The target was a DUF7344 domain-containing protein from Halobacteria.

Target sequence: MTEGDPNKTTDEPTEAKDTVGDPDGAPDPILELDEVFVALGHPRRRYLLYALVNGSTEAPLSDLAADIAAWELDKPASEVTAAEQRDVHISLYHSHVPRLASLGIVDYHEAENVIVRAVNTAQVRAVLEGAGAELDSRQESHARDTR

Starting minibinder sequence: SSRPERLRRAIRKLERLLRIAMRTLERKIEAAKGRSGRRERRLKRKREEAERSYENIVAPLLEKLAEAEAAAAAQ

A model of the two together, with the target as the first chain:
């Protein structure tokens, strides 16, 4: 008894991109140009990216928070208070790092508390090298020199 | 290149990239109309966020350009 004819199901595949349930073996995210603007649209995210592309293959999240606080407040890292560092740390941990990770631009290794480059870092670097050099020369220099 | 010229080049490059991104998103939004309201709304949010992000990038550049132009005129 062959039952066989399934109508060809209408394809409905698209919403798979919204699922968060594919962490293993998933294809690398494709970075769209509008997403590059989103990634670069916040100075803390730009600072983090400069630190990763100009020297360090990895950056401890707590160190990055202290460095950003020092840069934003224009003072030596030794003068950054715990409250100032914590404010930046919270924004990195809860907002900026997840945003960049969802775009495949960074990876966050929570057990080691470090941020590393990921598959799409190179695409963002190309835009940073052009417009970013003029936008953020002090920010880039601070990130490079600290790390 | 002078600093004003470098800044103008950077701004023009960003404007061109934004136009490409907006054109791509507009095509995707139009294609989603009548097929998937959820996808259409998501794409519209992406367009709004990209526009805001562009403004956050370009506004400081325009400020730096004005400063660089003033410094060059004082030469």
């Amino acid at each position: 008894m062959t039952e066989g004819d399934p109508n060809k199901t209408t394809d409905e595949p698209t919403e798979a991109k919204d699922t968060v349930g594919d962490p293993d073996g998933a294809p690398d995210p494709i970075l769209e140009l509008d997403e590059v603007f989103v990634a670069l649209g916040h100075p803390r995210r730009r600072y983090l990216l400069y630190a990763l592309v100009n020297g360090s293959t990895e950056a401890p999240l707590s160190d990055l928070a202290a460095d950003i606080a020092a840069w934003e407040l224009d003072k030596p890292a030794s003068e950054v208070t715990a409250a100032e560092q914590r404010d930046v740390h919270i924004s990195l941990y809860h907002s900026h790092v997840p945003r960049l990770a969802s775009l495949g631009i960074v990876d966050y290794h929570e057990a080691e508390n470090v941020i590393v480059r990921a598959v799409n870092t190179a695409q963002v670097r190309a835009v940073l090298e052009g417009a970013g050099a003029e936008l953020d020369s002090r920010q880039e220099s601070h990130a490079r020199d600290t790390r | 290149s002078s600093r004003p010229e470098r800044l103008r080049r950077a701004i023009r490059k960003l404007e061109r990239l934004l136009r490409i991104a907006m054109r791509t998103l507009e095509r995707k939004i139009e294609a989603a109309k009548g097929r998937s309201g959820r996808r259409e709304r998501r794409l519209k949010r992406k367009r709004e966020e990209a526009e805001r992000s562009y403004e956050n990038i370009v506004a400081p550049l325009l400020e730096k350009l004005a400063e660089a132009e003033a410094a060059a005129a004082a030469q």

All structures and binding effects described here were predicted by computation, and none was measured.

The first round tested A50G in the binder's second helix, where Ala50 rested against target Asp34. The variant was expected to be a much weaker binder, and it could not be placed on the target reliably. Removing the methyl group probably cost a close contact and may also have loosened the helix.

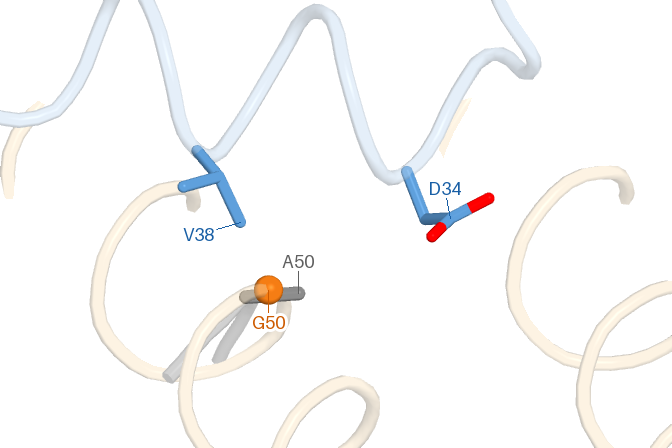
A50G beside target Asp34 and Val38, with the old side chain in gray, the new one in orange and target residues in blue. In every panel, a dashed line is a polar contact in that particular model; the text goes by what most predictions agree on, which may be fewer bonds.

Round two introduced L61W further along that helix, where Leu61 lay against target Glu134 and Leu135. A much weaker binder was predicted, with no dependable binding arrangement. The broad, rigid indole was probably too large for the space that leucine occupied.

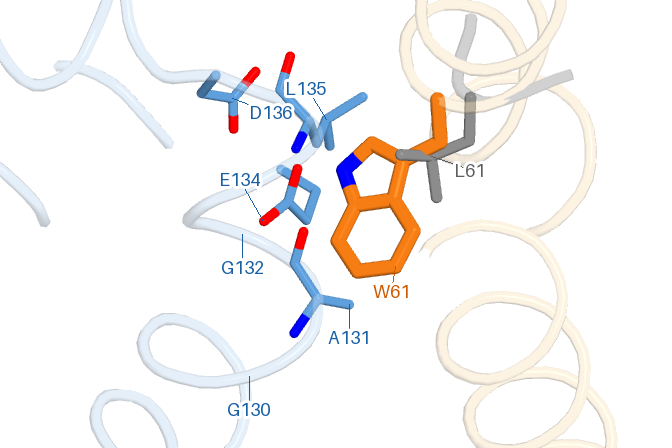
L61W overlaid on the earlier complex, near target Ala131, Glu134 and Leu135.

Round three combined L18I+E49H+P60M. Leu18, in the first helix, contacted target Phe37; Glu49 met target Val38 and formed a salt bridge with target Arg99; and Pro60 touched target Leu135. This design was expected to bind far more weakly, and its position was uncertain. Altered packing and loss of the charge pair were plausible causes, but the mutations could not be judged separately.

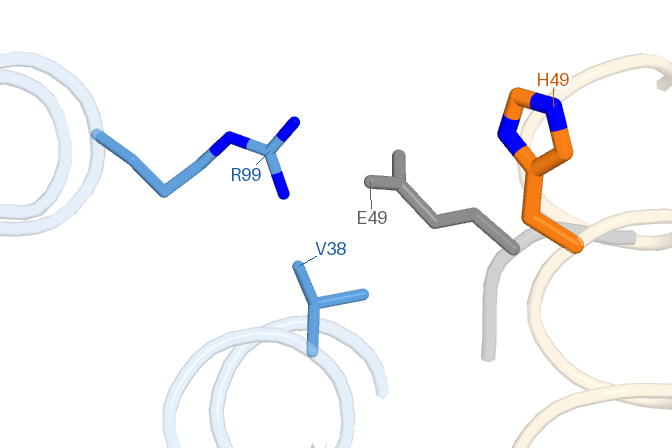
E49H overlaid on the earlier complex, with target Val38 and Arg99.

In round four, R3K+L25M+E49A changed Arg3, which had no lasting target contact, Leu25, which lay on target Asp34, and again Glu49, the partner of target Val38 and Arg99. The expectation was a weaker binder. Lys3 stayed free and Met25 kept the Asp34 contact, but Ala49 only grazed Val38 and could not pair with Arg99. Binder Ala21 also lost Asp34, and these losses may have outweighed a new hydrogen bond from binder Lys64 to the target's Glu134 backbone.

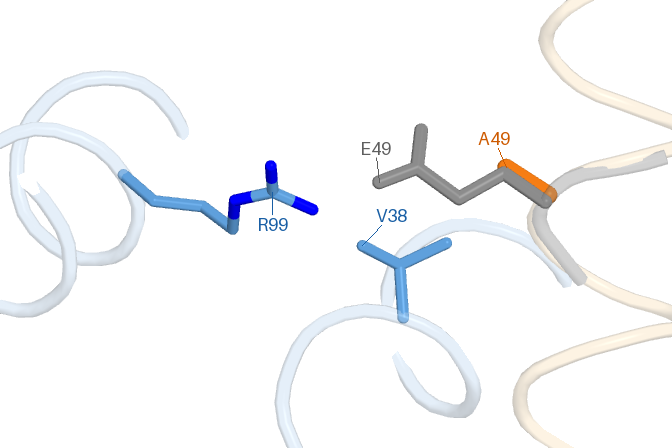
E49A beside target Val38 and Arg99.

Round five applied A21V+R52E+K64Q. Ala21 sat against target Leu33 and Asp34, Arg52 had no persistent partner, and Lys64 brushed target Glu134 and Leu135. Predicted binding fell sharply, and no credible complex emerged. Valine may have crowded the site of Ala21, although the other mutations also made the binder more negative against an acidic surface.

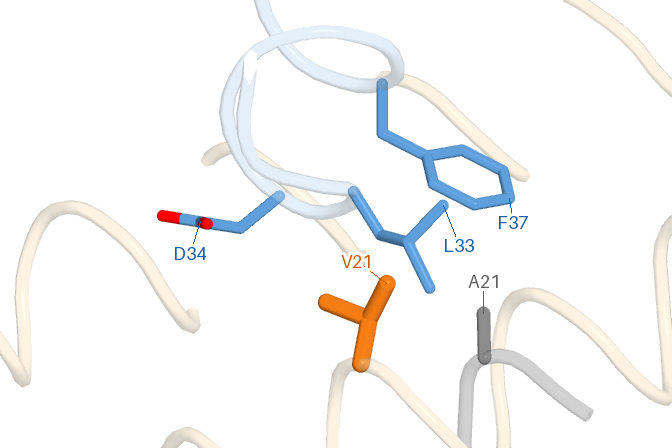
A21V beside target Leu33, Asp34 and Phe37.

Round six tested S53G, at a second-helix serine lying against target Phe37 and Val38. The variant was expected to be a stronger binder and became the current lead. Gly53 only skimmed target Phe37 and Gly41, while binder Asn56 settled onto Gly41 and binder Glu49 lost its Val38 packing and Arg99 salt bridge. Removing the side chain may have let the helix seat more comfortably, without needing that bridge.

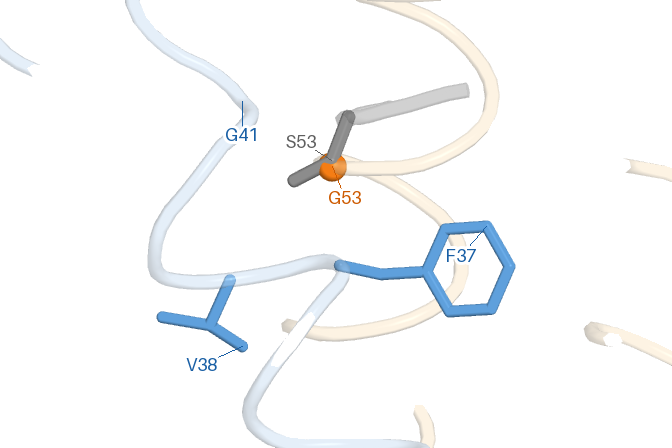
S53G with target Phe37, Val38 and Gly41.

Round seven added L17K+I20V+L25Y to the first helix, where Leu17 contacted target Leu33 and Phe37, Ile20 met Leu33, and Leu25 met target Asp34. The result was expected to be a far weaker binder than the current lead, and it lacked a reliable placement. Putting a charged lysine into a hydrophobic patch seemed the likeliest cause, though the shorter valine and bulkier tyrosine could have contributed.

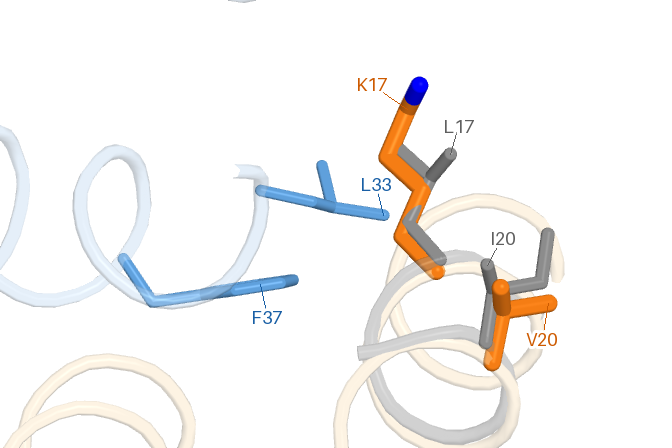
L17K and I20V overlaid on the earlier complex, beside target Leu33 and Phe37.

Round eight examined R38Q, at a second-helix arginine with no sustained target contact. Expected binding was essentially unchanged, and the mutation was not kept. Gln38 was equally detached, so the charge here probably mattered little.

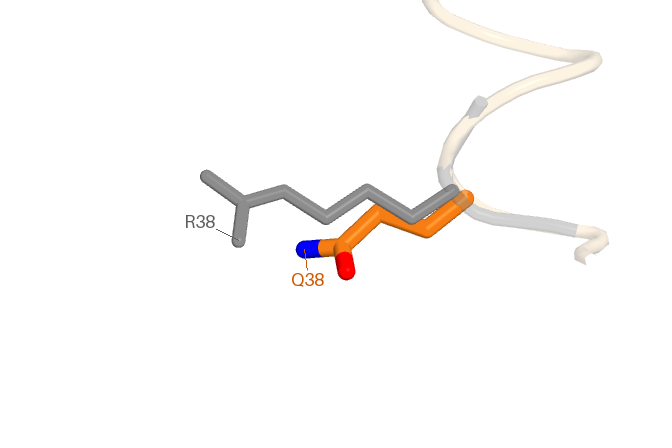
R38Q, with the old binder overlaid on the new complex and no target residue close enough to draw.

In round nine, E49I replaced a glutamate that now only brushed target Val38. A far weaker binder was expected, and the complex was poorly defined. So light a contact did not explain the loss, although a branched hydrophobic residue may have suited this position near target Arg99 less well than an acidic one.

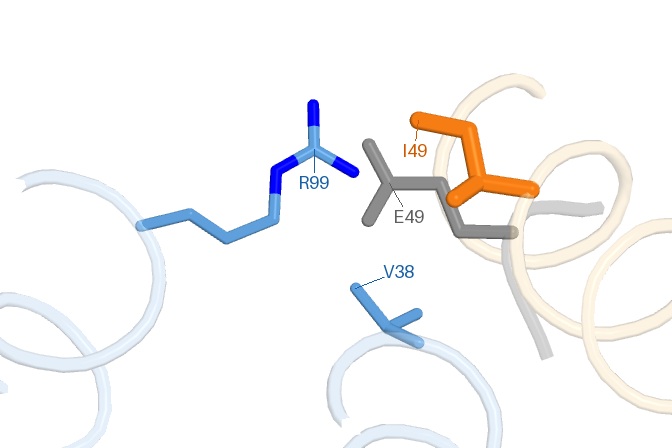
E49I near target Val38 and Arg99.

Round ten brought together K13F+L18Y+R35V. In the first helix, Lys13 grazed target Gly130 and Leu18 lay on target Phe37, while the loop residue Arg35 had no regular partner. Expected to be a stronger binder, this design became the current lead with all three mutations. Phe13 spread over target Val127, Gly130 and Ala131, Tyr18 kept the Phe37 contact, and Val35 stayed free. Binder Arg3 and Leu17 gained packing on target Glu134 and Val127, respectively, and binder Lys64 gained a hydrogen bond to the target's Leu135 backbone. An aromatic ring covering small nonpolar residues offered a plausible explanation, but no mutation was tested alone.

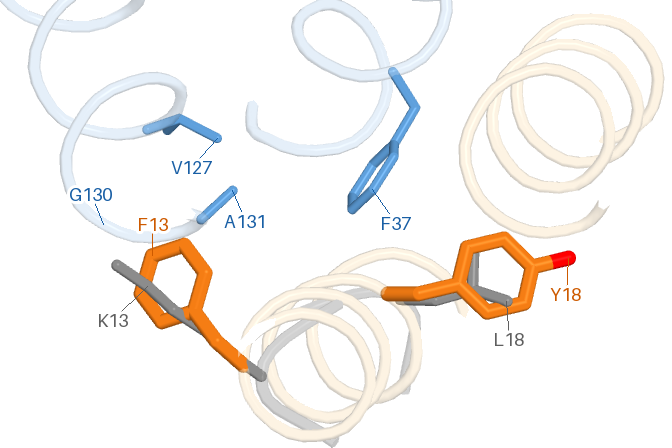
K13F and L18Y with target Phe37, Val127, Gly130 and Ala131, the old binder overlaid on the new complex.

Round eleven tested A21R+E49L+A50H. Ala21 contacted target Leu33 and Asp34, Ala50 also met Asp34, and Glu49 lightly touched target Val38. The prediction was a much weaker binder with no trustworthy placement. Large residues probably could not fit where the alanines had been, although Leu49 may have shared responsibility, given the result with isoleucine.

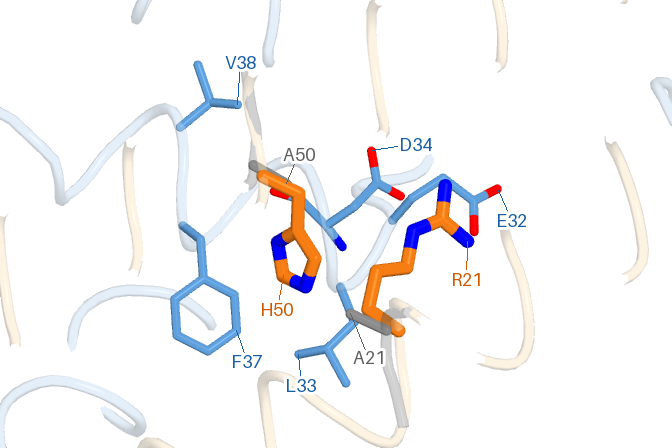
A21R and A50H overlaid on the earlier complex, around target Leu33, Asp34, Phe37 and Val38.

Round twelve made L14V+Y18A+K64E. Leu14 rested on target Ala131, Tyr18 lay on target Phe37, and Lys64 hydrogen-bonded to the target backbone at Glu134 and Leu135. This variant was expected to be a weaker binder. It shifted on the target, with Val14 and Ala18 both against Phe37 and Glu64 just reaching target Arg138. Binder Leu61 gained target Glu134, but binder Arg3 lost that residue and binder Ile57 lost target Gly41. The smaller side chains at positions 14 and 18 may have filled the interface less well.

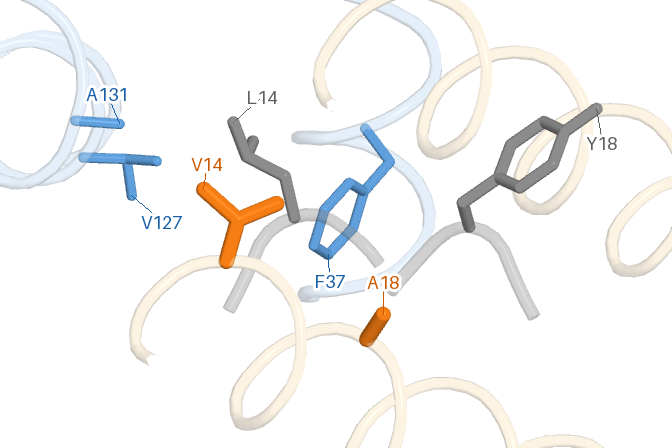
L14V and Y18A with target Phe37, Val127 and Ala131.

Round thirteen tried K28R, at a first-helix lysine forming a salt bridge with target Glu32. The variant was expected to bind about as well as the current lead and was not adopted. Arg28 preserved the bridge, suggesting that either positive side chain served.

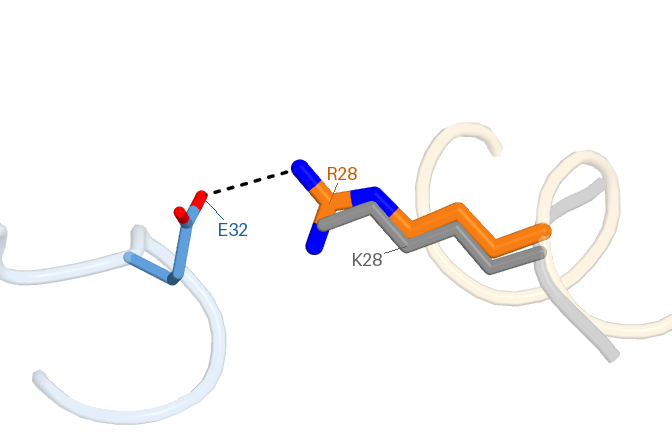
K28R beside target Glu32.

Round fourteen combined R6K+A10G+K46R. Arg6 packed and paired with target Glu134, Ala10 grazed target Ala131, and Lys46 formed salt bridges with target Asp34 and Glu35. Little change in binding was predicted, so the current lead stood. Lys6 lost its partner and Gly10 skimmed target Gly130 and Ala131, while Arg46 kept its bridges and packed against Glu35. Binder Ile57 gained target Leu135 as binder Phe13 lost Ala131, so gains and losses may have cancelled.

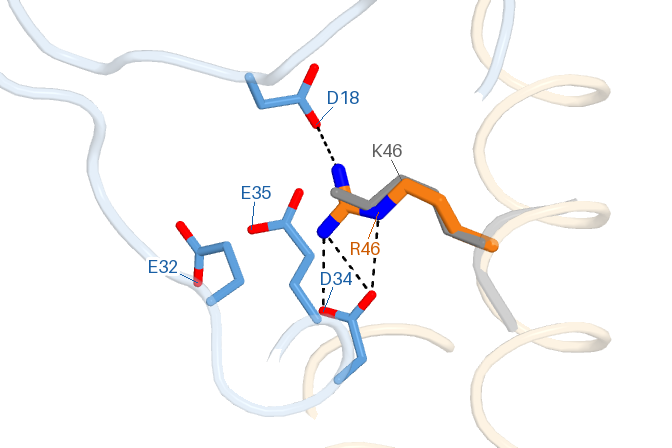
K46R with target Glu32, Asp34 and Glu35, the old binder overlaid on the new complex.

Round fifteen tested K64E alone, replacing the lysine that hydrogen-bonded to the target backbone at Glu134 and Leu135. A comparable binder was expected, and the mutation was not retained. Glu64 gave up those bonds and put a like charge near Glu134, a change perhaps tolerated because it lay at the interface edge. This pointed to L14V, Y18A or both as the main source of the loss in round twelve.

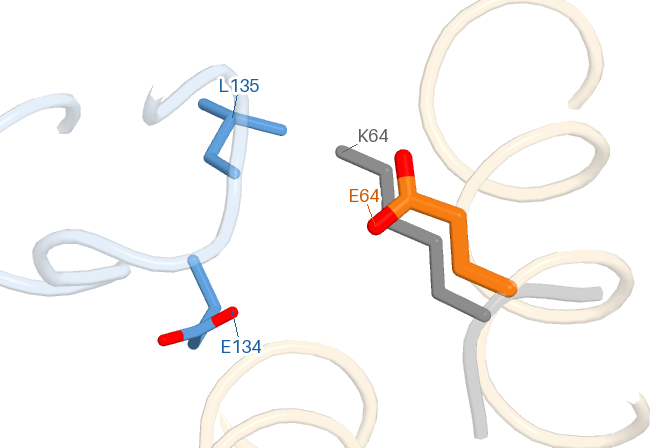
K64E beside target Glu134 and Leu135.

Round sixteen introduced A10E+F13M+A50S. Ala10 lightly touched target Ala131, Phe13 covered target Val127, Gly130 and Ala131, and Ala50 rested on target Asp34. The design was expected to be a much weaker binder. Glu10 packed on Gly130 and Ala131 and hydrogen-bonded to the Ala131 backbone, Ser50 hydrogen-bonded to Asp34, and binder Lys46 gained packing on target Glu35. However, Met13 held no lasting contact, and binder Arg3 no longer packed on target Glu134. The new polar bonds probably could not repay the lost aromatic packing and the cost of shedding water.

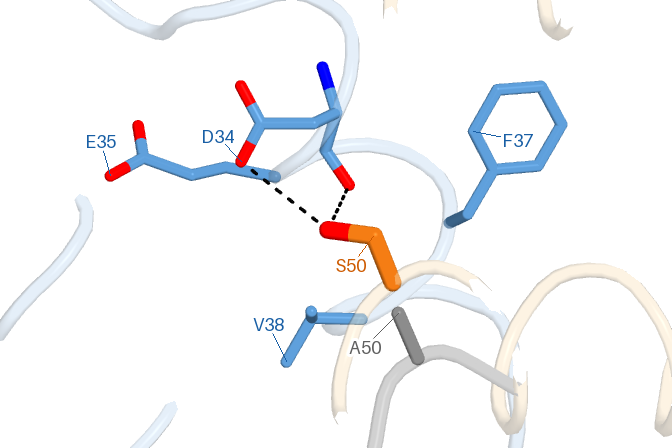
A50S with target Asp34, Glu35, Phe37 and Val38.

The best design overall was that of round ten, carrying K13F+L18Y+R35V+S53G. It was expected to be a far stronger binder than the starting design, and its interface was modelled with confidence.

Final sequence: SSRPERLRRAIRFLERLYRIAMRTLERKIEAAKGVSGRRERRLKRKREEAERGYENIVAPLLEKLAEAEAAAAAQ

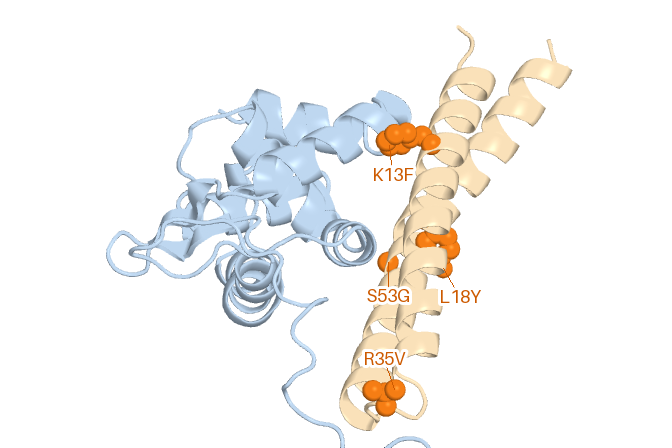
The final complex, with the target in pale blue, the binder in pale orange and side chains differing from the start as orange spheres.

Overall, the predictions favored a closely fitted hydrophobic center. Binder Leu17, Tyr18, Ile20, Tyr54 and Ile57 covered the target patch around Leu33 and Phe37, while Phe13 and Leu14 covered the one around Val127, Gly130 and Ala131. Aromatics at binder positions 13 and 18 were favored together, though neither was isolated. Where the helices ran close to the target, small residues were preferred: alanine at binder positions 21 and 50 and glycine at 53. At the rim, binder Lys28 and Lys46 paired with target Glu32, Asp34 and Glu35, and arginine served comparably in both places. Binder Arg3 and Arg6 paired with target Glu134, whereas binder positions 38 and 64 tolerated a change of charge.

The predictions argued against glycine at binder position 50, isoleucine in place of Glu49 and tryptophan in place of Leu61. Less directly, they disfavored bulk at positions 21 and 50, charge at 17, and smaller residues at 14 and 18.